# Designing a minibinder against bacterial ferredoxin

Target, bacterial ferredoxin: MRIQVDQDKCCGSGMCVLAAPDVFDQREEDGIVELLDAKPPQTLWPDIREAAAGCPSWAIEVDET

Starting minibinder: SHLPSYRLLRRLLKNITRNFEKLVKQAGDDERRIRLIEDIAELIEEAERAIENGAPIEEAMRIYEAIIHLVVELMEAIRQ

Predicted structure:
């Protein structure tokens, strides 16, 4: 699994942190998403899929090829 | 499907408020953007009061989701 975040699309909602707190965090200054772990273990993959699907501004993309 | 704790929701609200404050600086004098800003500011206050008064987490989250939707709309309006 490869994860990409587009910080310019991020609205600062933190829905990704709610879904996958071990993978995503928010910048202190403006709440914009940061990626903590770019290659997380398979046990976290369902949470990451939920974070990408639930992002209100589509800032998270997941590639599983 | 995930509901946050009140502690997490307070953090989420603080973080989106910081992003909102940055967007306000970018909005200029556009009437549509100003109306969005006023609506967002009112919803933030409503969410804060709901949390402070111990409203059910589902109610506070509904207000937070409304904030999210308007912030996305403001971001789109600024880019046009």
């Amino acid at each position: 699994m490869r994860i990409q975040v587009d910080q310019d699309k991020c609205c600062g909602s933190g829905m990704c942190v709610l879904a996958a707190p071990d993978v995503f965090d928010q910048r202190e200054e403006d709440g914009i998403v940061e990626l903590l772990d770019a290659k997380p273990p398979q046990t976290l993959w369902p949470d990451i899929r939920e974070a990408a699907a639930g992002c209100p501004s589509w800032a998270i993309e997941v590639d599983e090829t | 499907s995930h509901l946050p704790s009140y502690r997490l929701l307070r953090r989420l609200l603080k973080n989106i408020t910081r992003n909102f404050e940055k967007l306000v600086k970018q909005a200029g004098d556009d009437e549509r953007r100003i109306r969005l800003i006023e609506d967002i500011a009112e919803l933030i206050e409503e969410a804060e009061r709901a949390i402070e008064n111990g409203a059910p987490i589902e109610e506070a989250m509904r207000i937070y989701e409304a904030i999210i939707h308007l912030v996305v709309e403001l971001m789109e309006a600024i880019r046009q």

Every structure and outcome here is a computed prediction, and none comes from measured binding.

## The contact faces of helices 1 and 3

Q: Round 1 makes Lys22→Arg and Met75→Ile in the starting binder, the first template. Lys22 forms a salt bridge with target Asp30, close to target Arg27, and Met75 rests on target Cys10 and Cys11. What happens?

A: The pair is predicted to diminish binding sharply. The variant cannot be placed reliably on the target, so contacts cannot show which mutation is responsible.

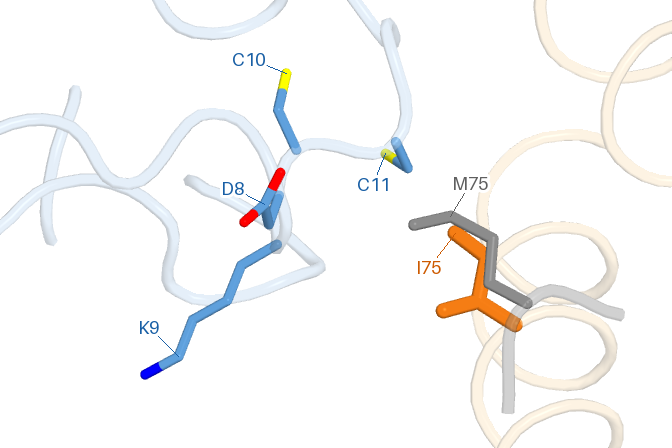
Binder Met75→Ile beside target Asp8, Lys9, Cys10 and Cys11, with the old side chain gray, the new one orange and target residues blue. Each close-up shows one of several predicted models, with close polar atoms joined by dashes; the description keeps to bonds found in a majority of the models.

Q: Binder Arg18, in helix 1, hydrogen-bonds to the target's Glu28 backbone and lies against its Glu29 and Asp30. How does Arg18→Glu fare in round 2?

A: It ranks worse than the template. Glu18 only grazes target Glu29, and binder Asn15 and Ile16 lose contacts too. This acidic stretch of the target probably repels the new negative charge.

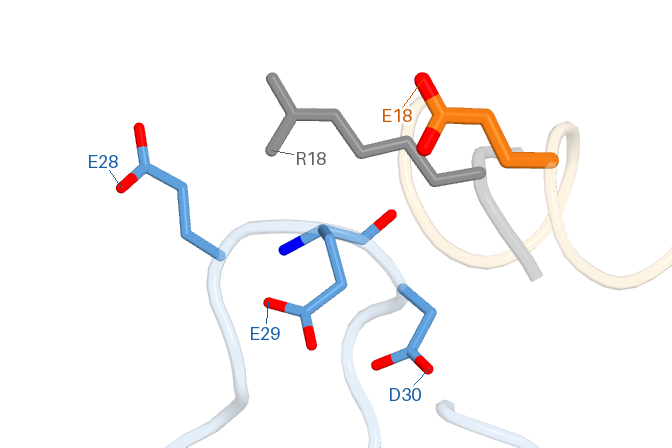
Binder Arg18→Glu with target Glu28, Glu29 and Asp30.

Q: Round 3 combines Asn15→Ser and Tyr64→Val. Binder Asn15 hydrogen-bonds to target Gln26 and touches Gly31, while binder Tyr64 bonds to the target's Ser13 backbone and touches its Met15. What do smaller side chains do here?

A: They are predicted to be strongly deleterious, and no dependable binding pose emerges. Shortening both may remove anchors from helices 1 and 3 at once.

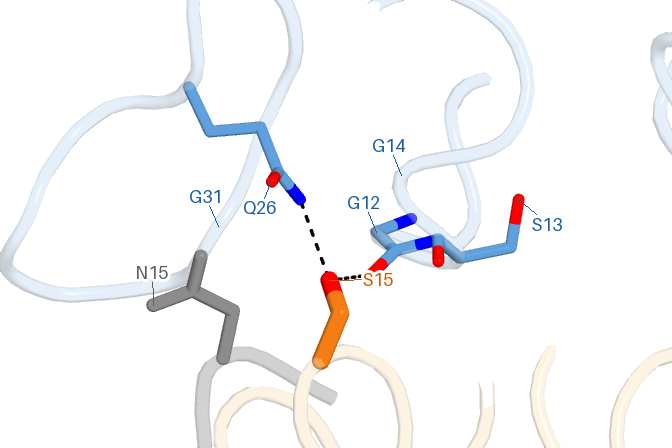
Binder Asn15→Ser with target Gly12, Ser13, Gly14, Gln26 and Gly31.

## The edges of the interface and helix 3

Q: Binder Leu8, in helix 1, only brushes target Leu18, and binder Arg32, in helix 2, has no lasting target contact. What comes of Leu8→Met with Arg32→Tyr in round 4?

A: The pair is predicted to boost binding, and both mutations enter the template. Met8 settles against target Val17, while Tyr32 still has no steady partner. Flexible methionine may reach this hydrophobic patch more easily, though neither mutation is tested alone.

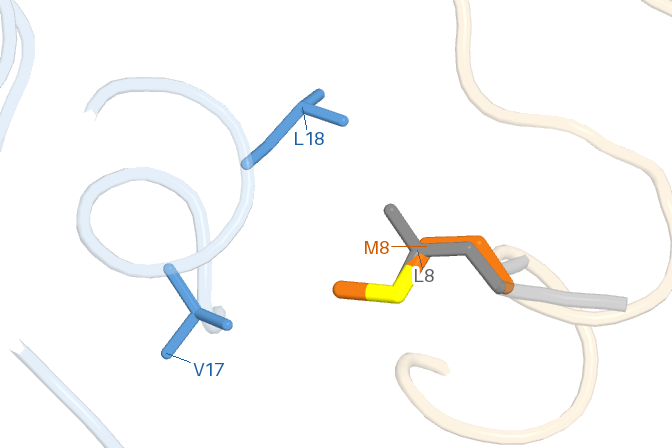
Binder Leu8→Met beside target Val17 and Leu18.

Q: Round 5 tries Met8→Arg and Arg79→Leu. Binder Met8 touches target Val17, and binder Arg79, at the end of helix 3, hydrogen-bonds to the target's Asp8 backbone. How does the variant compare?

A: It is far inferior by the score. Arg8 lies against target Leu18, Leu79 makes no stable contact, and several helix 1 contacts disappear. Placing a charge on a hydrophobic patch and losing the backbone bond could both contribute.

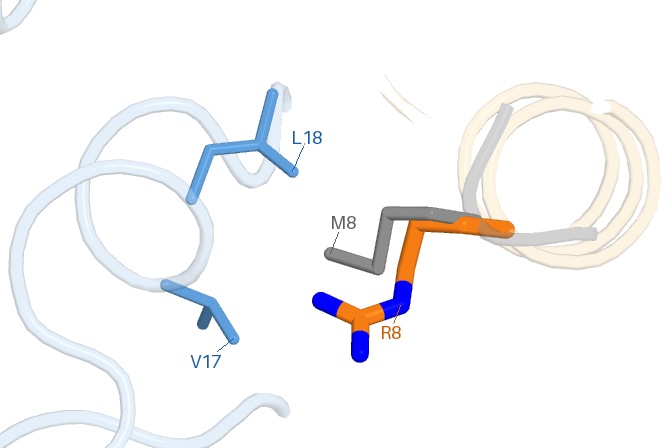
Binder Met8→Arg beside target Val17 and Leu18.

Q: In helix 3, binder Ile68 sits against target Ser13, Met15 and Pro56, and binder Arg79 bonds to target Asp8. What follows from Ile68→Gln and Arg79→Glu in round 6?

A: Predicted binding diminishes greatly. Gln68 keeps target Ser13 and Pro56 but loses Met15, and Glu79 holds on to nothing. A polar amide may suit the nonpolar Met15 poorly, but the charge reversal could matter as well.

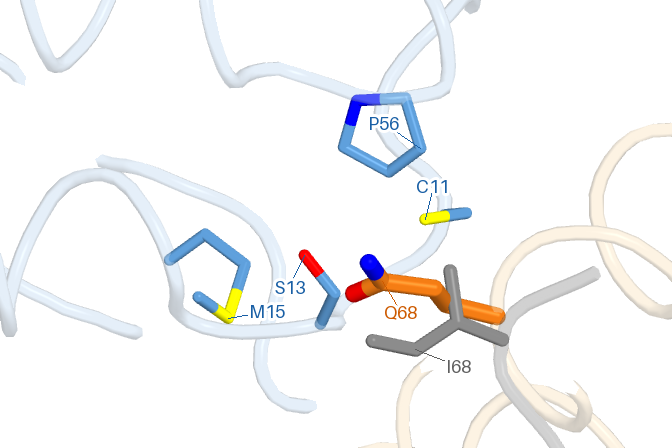
Binder Ile68→Gln among target Cys11, Ser13, Met15 and Pro56.

## Around the target's Cys10–Gly12 loop

Q: Binder Asn19, in helix 1, hydrogen-bonds to the backbone of target Cys11, as binder Arg79 does to that of target Asp8. Where do Asn19→Tyr and Arg79→Tyr rank in round 7?

A: They rank worse. Tyr19 leans on target Cys11 without the hydrogen bond, and Tyr79 finds no lasting contact. Binder Arg11 gains a bond to the target's Gln26 backbone, apparently too little to offset the losses.

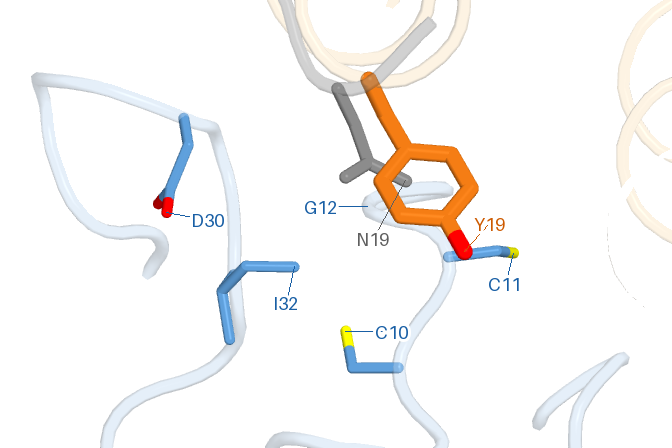
Binder Asn19→Tyr with target Cys10, Cys11, Gly12, Asp30 and Ile32.

Q: Round 8 makes only Asn19→Asp, replacing the amide that bonds to target Cys11 with an acid of similar size. What is the effect?

A: The mutation is predicted to be highly deleterious. Asp19 merely skims target Cys11, Gly12, Asp30 and Ile32, and binder Asn15 loses target Gln26. A likely reason is that a carboxylate cannot donate a hydrogen bond to a backbone carbonyl and is repelled by target Asp30.

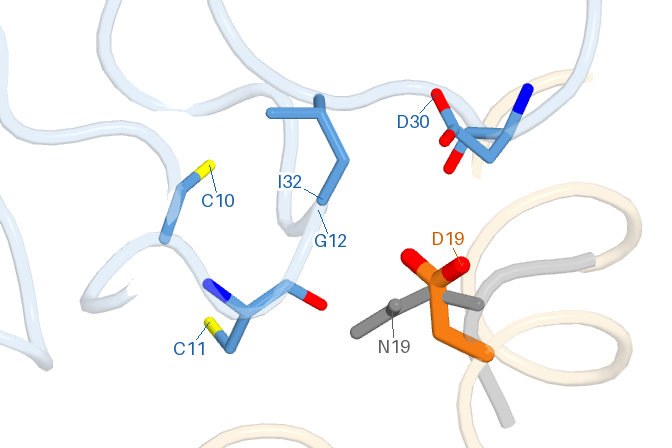
Binder Asn19→Asp near target Cys11, Gly12, Asp30 and Ile32.

Q: What about Asn19→Trp with Met75→His in round 9? Both old residues meet the same target loop, Asn19 bonding to Cys11 and Met75 covering Cys10 and Cys11.

A: This variant ranks far worse, and its position on the target is uncertain. Two rigid rings may be hard to fit against one loop, but there are no reliable contacts to confirm it.

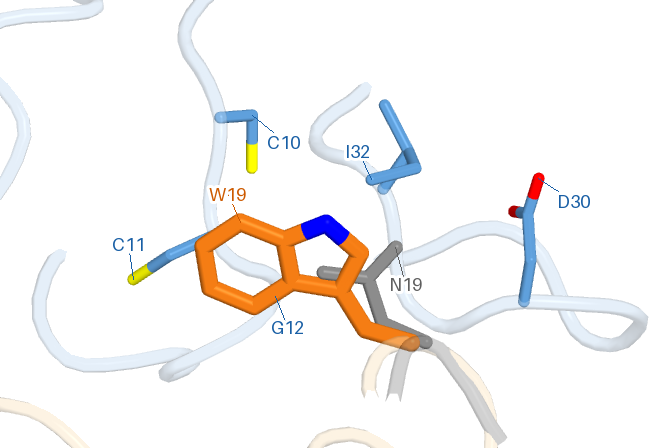
Binder Asn19→Trp, overlaid on the earlier design's pose, near target Cys10, Cys11, Gly12, Asp30 and Ile32.

Q: Round 10 pairs His2→Tyr with Ile16→Asn. His2, in the binder's opening loop, touches target Leu18 and hydrogen-bonds to target Glu50, while Ile16, in helix 1, rests on target Gly12. What is predicted?

A: Binding is predicted to diminish steeply. Tyr2 keeps target Leu18 but loses Glu50, and Asn16 bonds to the backbone of target Cys11 and Gly12. These new bonds may not repay the cost of burying a polar group and giving up other contacts.

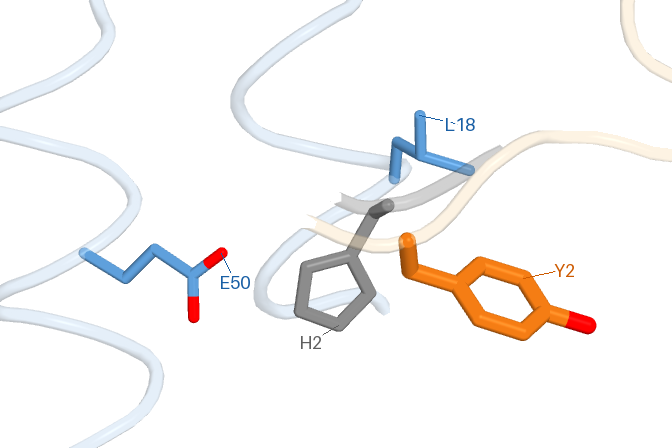
Binder His2→Tyr with target Leu18 and Glu50.

Q: Round 11 makes Asn19→Arg alone, again replacing the side chain bonded to the target's Cys11 backbone. How does it fare?

A: It is far superior by the score and becomes the template. Arg19 hydrogen-bonds to the target's Cys10 backbone and lies along its Cys11, Gly12 and Ile32. Binder Met75 also reaches target Lys9, although binder Lys22 loses its salt bridge. Arginine seems to combine a backbone bond with broad packing, which tyrosine, aspartate and tryptophan do not show, and its charge may suit the acidic surroundings.

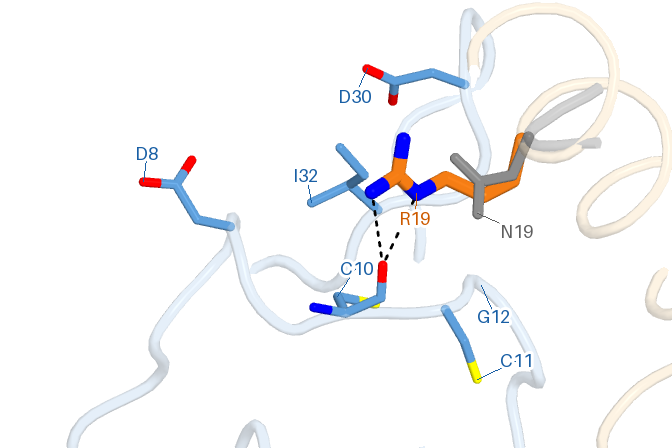
Binder Arg19, from Asn19→Arg, with target Asp8, Cys10, Cys11, Gly12, Asp30 and Ile32.

## Along the target's Asp25–Asp30 stretch

Q: Binder Lys14, in helix 1, has no consistent contact with the target. What does Lys14→Arg do in round 12?

A: It is predicted to be neutral, so the template keeps lysine. Arg14 only just reaches target Glu28, and exchanging one positive side chain for another at the margin probably changes little.

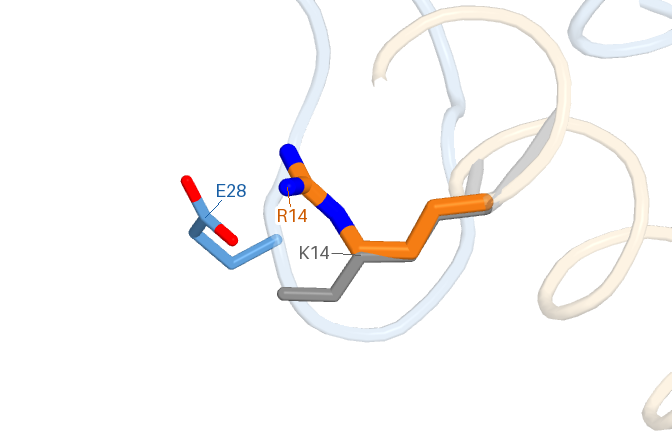
Binder Lys14→Arg near target Glu28.

Q: Round 13 brings Asn15→Gln and Met75→Val. Binder Asn15 bonds to target Gln26 and touches Gly31, while binder Met75 spans target Lys9, Cys10 and Cys11. What is the result?

A: The pair ranks much worse. Gln15 retains the packing and bonds to the target's Arg27 backbone instead, but Val75 hardly reaches the target. Valine may simply be too short, though its effect is not isolated.

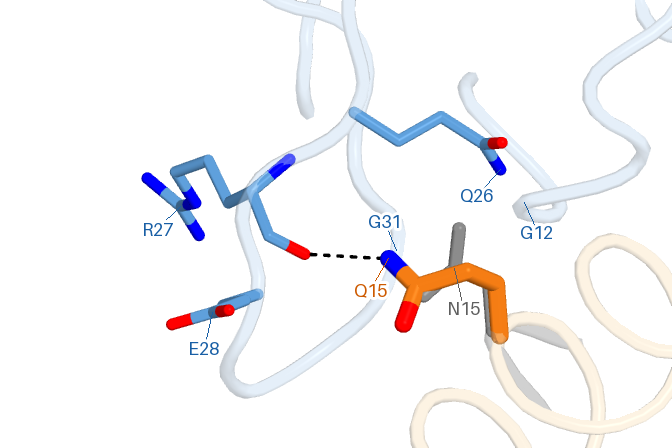
Binder Asn15→Gln with target Gln26, Arg27, Glu28 and Gly31.

Q: In helix 1, binder Leu12 lies against target Gly14 and Leu18, and binder Asn15 meets target Gln26 and Gly31. How do Leu12→Met and Asn15→Leu compare in round 14?

A: They are predicted to be beneficial, and the template takes both. Met12 lightly touches target Ser13, Gly14 and Met15, while Leu15 gives up the hydrogen bond and rests on target Gln26 and Glu28. Binder Arg11 and Arg18 gain salt bridges to Glu28, so the benefit may come from how the helix settles as a whole.

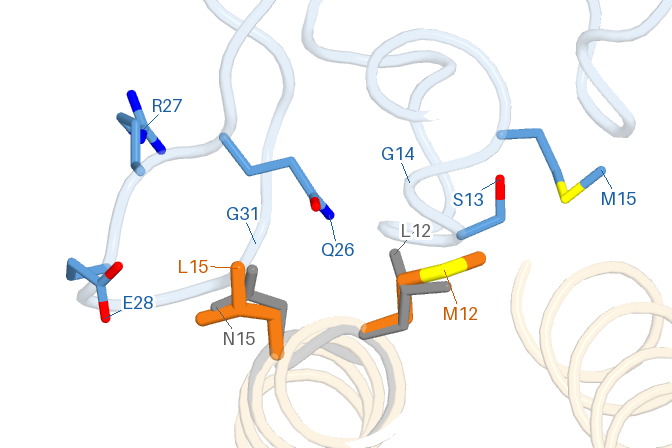
Binder Asn15→Leu and Leu12→Met with target Ser13, Gly14, Met15, Gln26 and Glu28.

Q: Binder Arg11 now forms salt bridges with target Asp25 and Glu28, and binder Met75 still covers target Lys9, Cys10 and Cys11. What happens with Arg11→Lys and Met75→Glu in round 15?

A: Together they are predicted to diminish binding severely. Lys11 scarcely meets the two acids, Glu75 keeps only target Cys11, and binder Arg19 loses its hold on the cysteine loop. A charge at position 75 may unsettle that region, adding to the loss of Arg11's bridges.

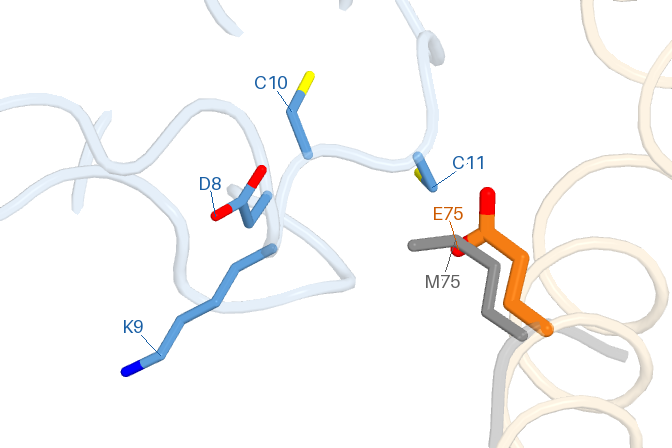
Binder Met75→Glu beside target Asp8, Lys9, Cys10 and Cys11.

Q: Round 16 tests Lys14→His and Arg18→Tyr. In this template both old residues form salt bridges with target Glu28, and Arg18 also bonds to its backbone and touches target Glu29. How do the rings fare?

A: The variant is inferior by the score. His14 has no steady partner, and Tyr18 keeps only the contact with target Glu29. Removing two positive charges beside this acidic loop is the likely cost.

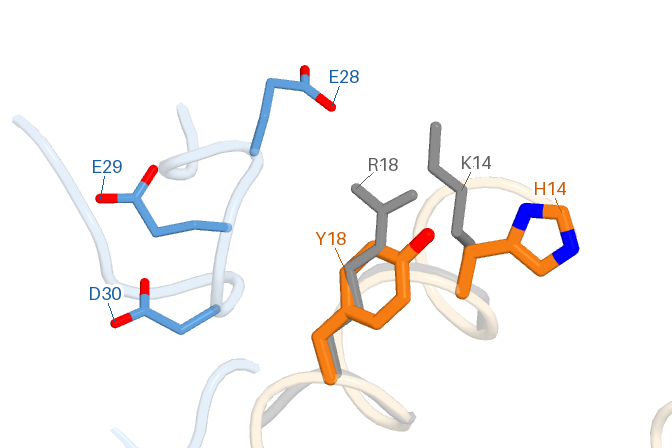
Binder Arg18→Tyr and Lys14→His with target Glu28, Glu29 and Asp30.

Q: Round 17 joins Arg11→Lys to the reversion Leu15→Asn. Binder Arg11 pairs with target Asp25 and Glu28, and binder Leu15 sits on target Gln26 and Glu28. Where does this rank?

A: It ranks worse than the template. Asn15 recovers its hydrogen bond to target Gln26, but Lys11 makes no lasting contact and binder Lys14 loses its bridge to Glu28. The restored bond appears to be worth less than the salt bridges.

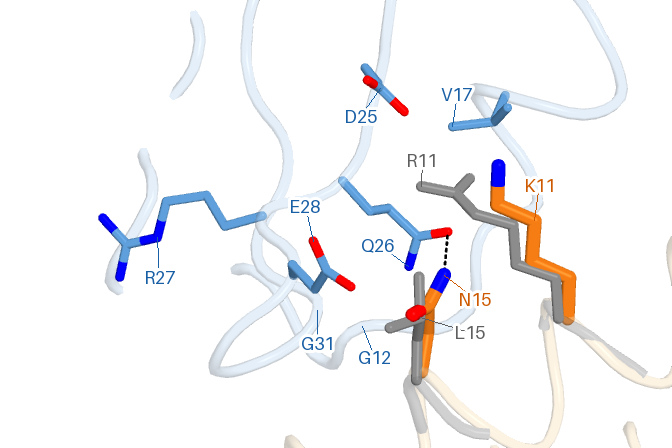
Binder Leu15→Asn and Arg11→Lys with target Asp25, Gln26, Arg27 and Glu28.

Q: In round 18, Arg11→Tyr replaces the partner of target Asp25 and Glu28, and Lys22→Ile replaces a side chain lying on target Asp30. What do they do?

A: The combination is predicted to be deleterious. Ile22 still touches target Asp30, but Tyr11 only brushes target Glu28, and binder Ile16 and Arg19 slip off target Gly12. Losing Arg11's salt bridges is again a plausible cause, although Lys22's charge goes too.

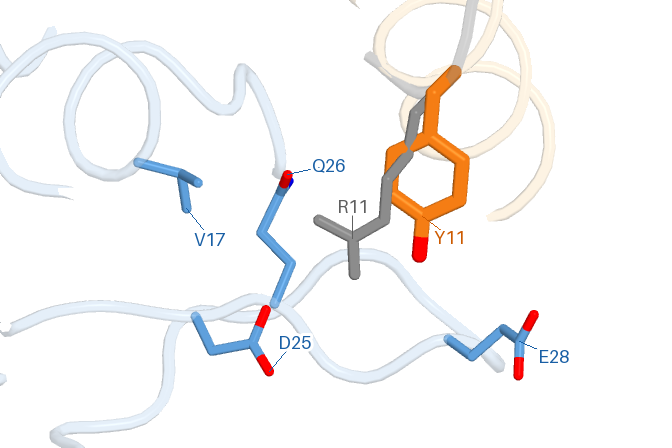
Binder Arg11→Tyr near target Val17, Asp25, Gln26 and Glu28.

## The whole interface

The best design is the template from round 14. It carries Leu8→Met, Leu12→Met, Asn15→Leu, Asn19→Arg and Arg32→Tyr, ranks far better than the start, and has a confidently predicted interface.

Final minibinder: SHLPSYRMLRRMLKLITRRFEKLVKQAGDDEYRIRLIEDIAELIEEAERAIENGAPIEEAMRIYEAIIHLVVELMEAIRQ

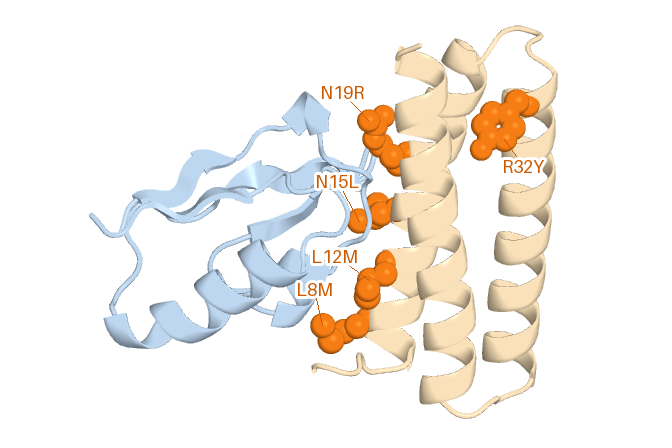
The final complex, with the target pale blue, the binder pale orange and side chains that differ from the start as orange spheres.

The predictions favor a positively charged helix 1 facing the target's acidic Asp25–Asp30 stretch. The clearest evidence is for binder Arg19, which both bonds to and lies along the target's cysteine loop. Binder Arg11, Lys14 and Arg18 gather around target Glu28, with arginine doing about as well as lysine at position 14.

They also favor nonpolar packing, with binder Met75 on target Lys9 to Cys11, binder Ile68 on target Met15 and Pro56, binder Ile16 on target Gly12, binder Leu15 on target Gln26, and binder Met8 by target Val17 and Leu18. Binder His2 and Tyr64 add hydrogen bonds to target Glu50 and Ser13, respectively. These preferences come from paired mutations and are less certain.

The predictions disfavor acids at binder positions 18 and 19. More tentatively, they argue against aromatic rings at 19, replacing Arg11, shortening Met75, and putting polar or charged side chains at 8, 16, 68 or 75.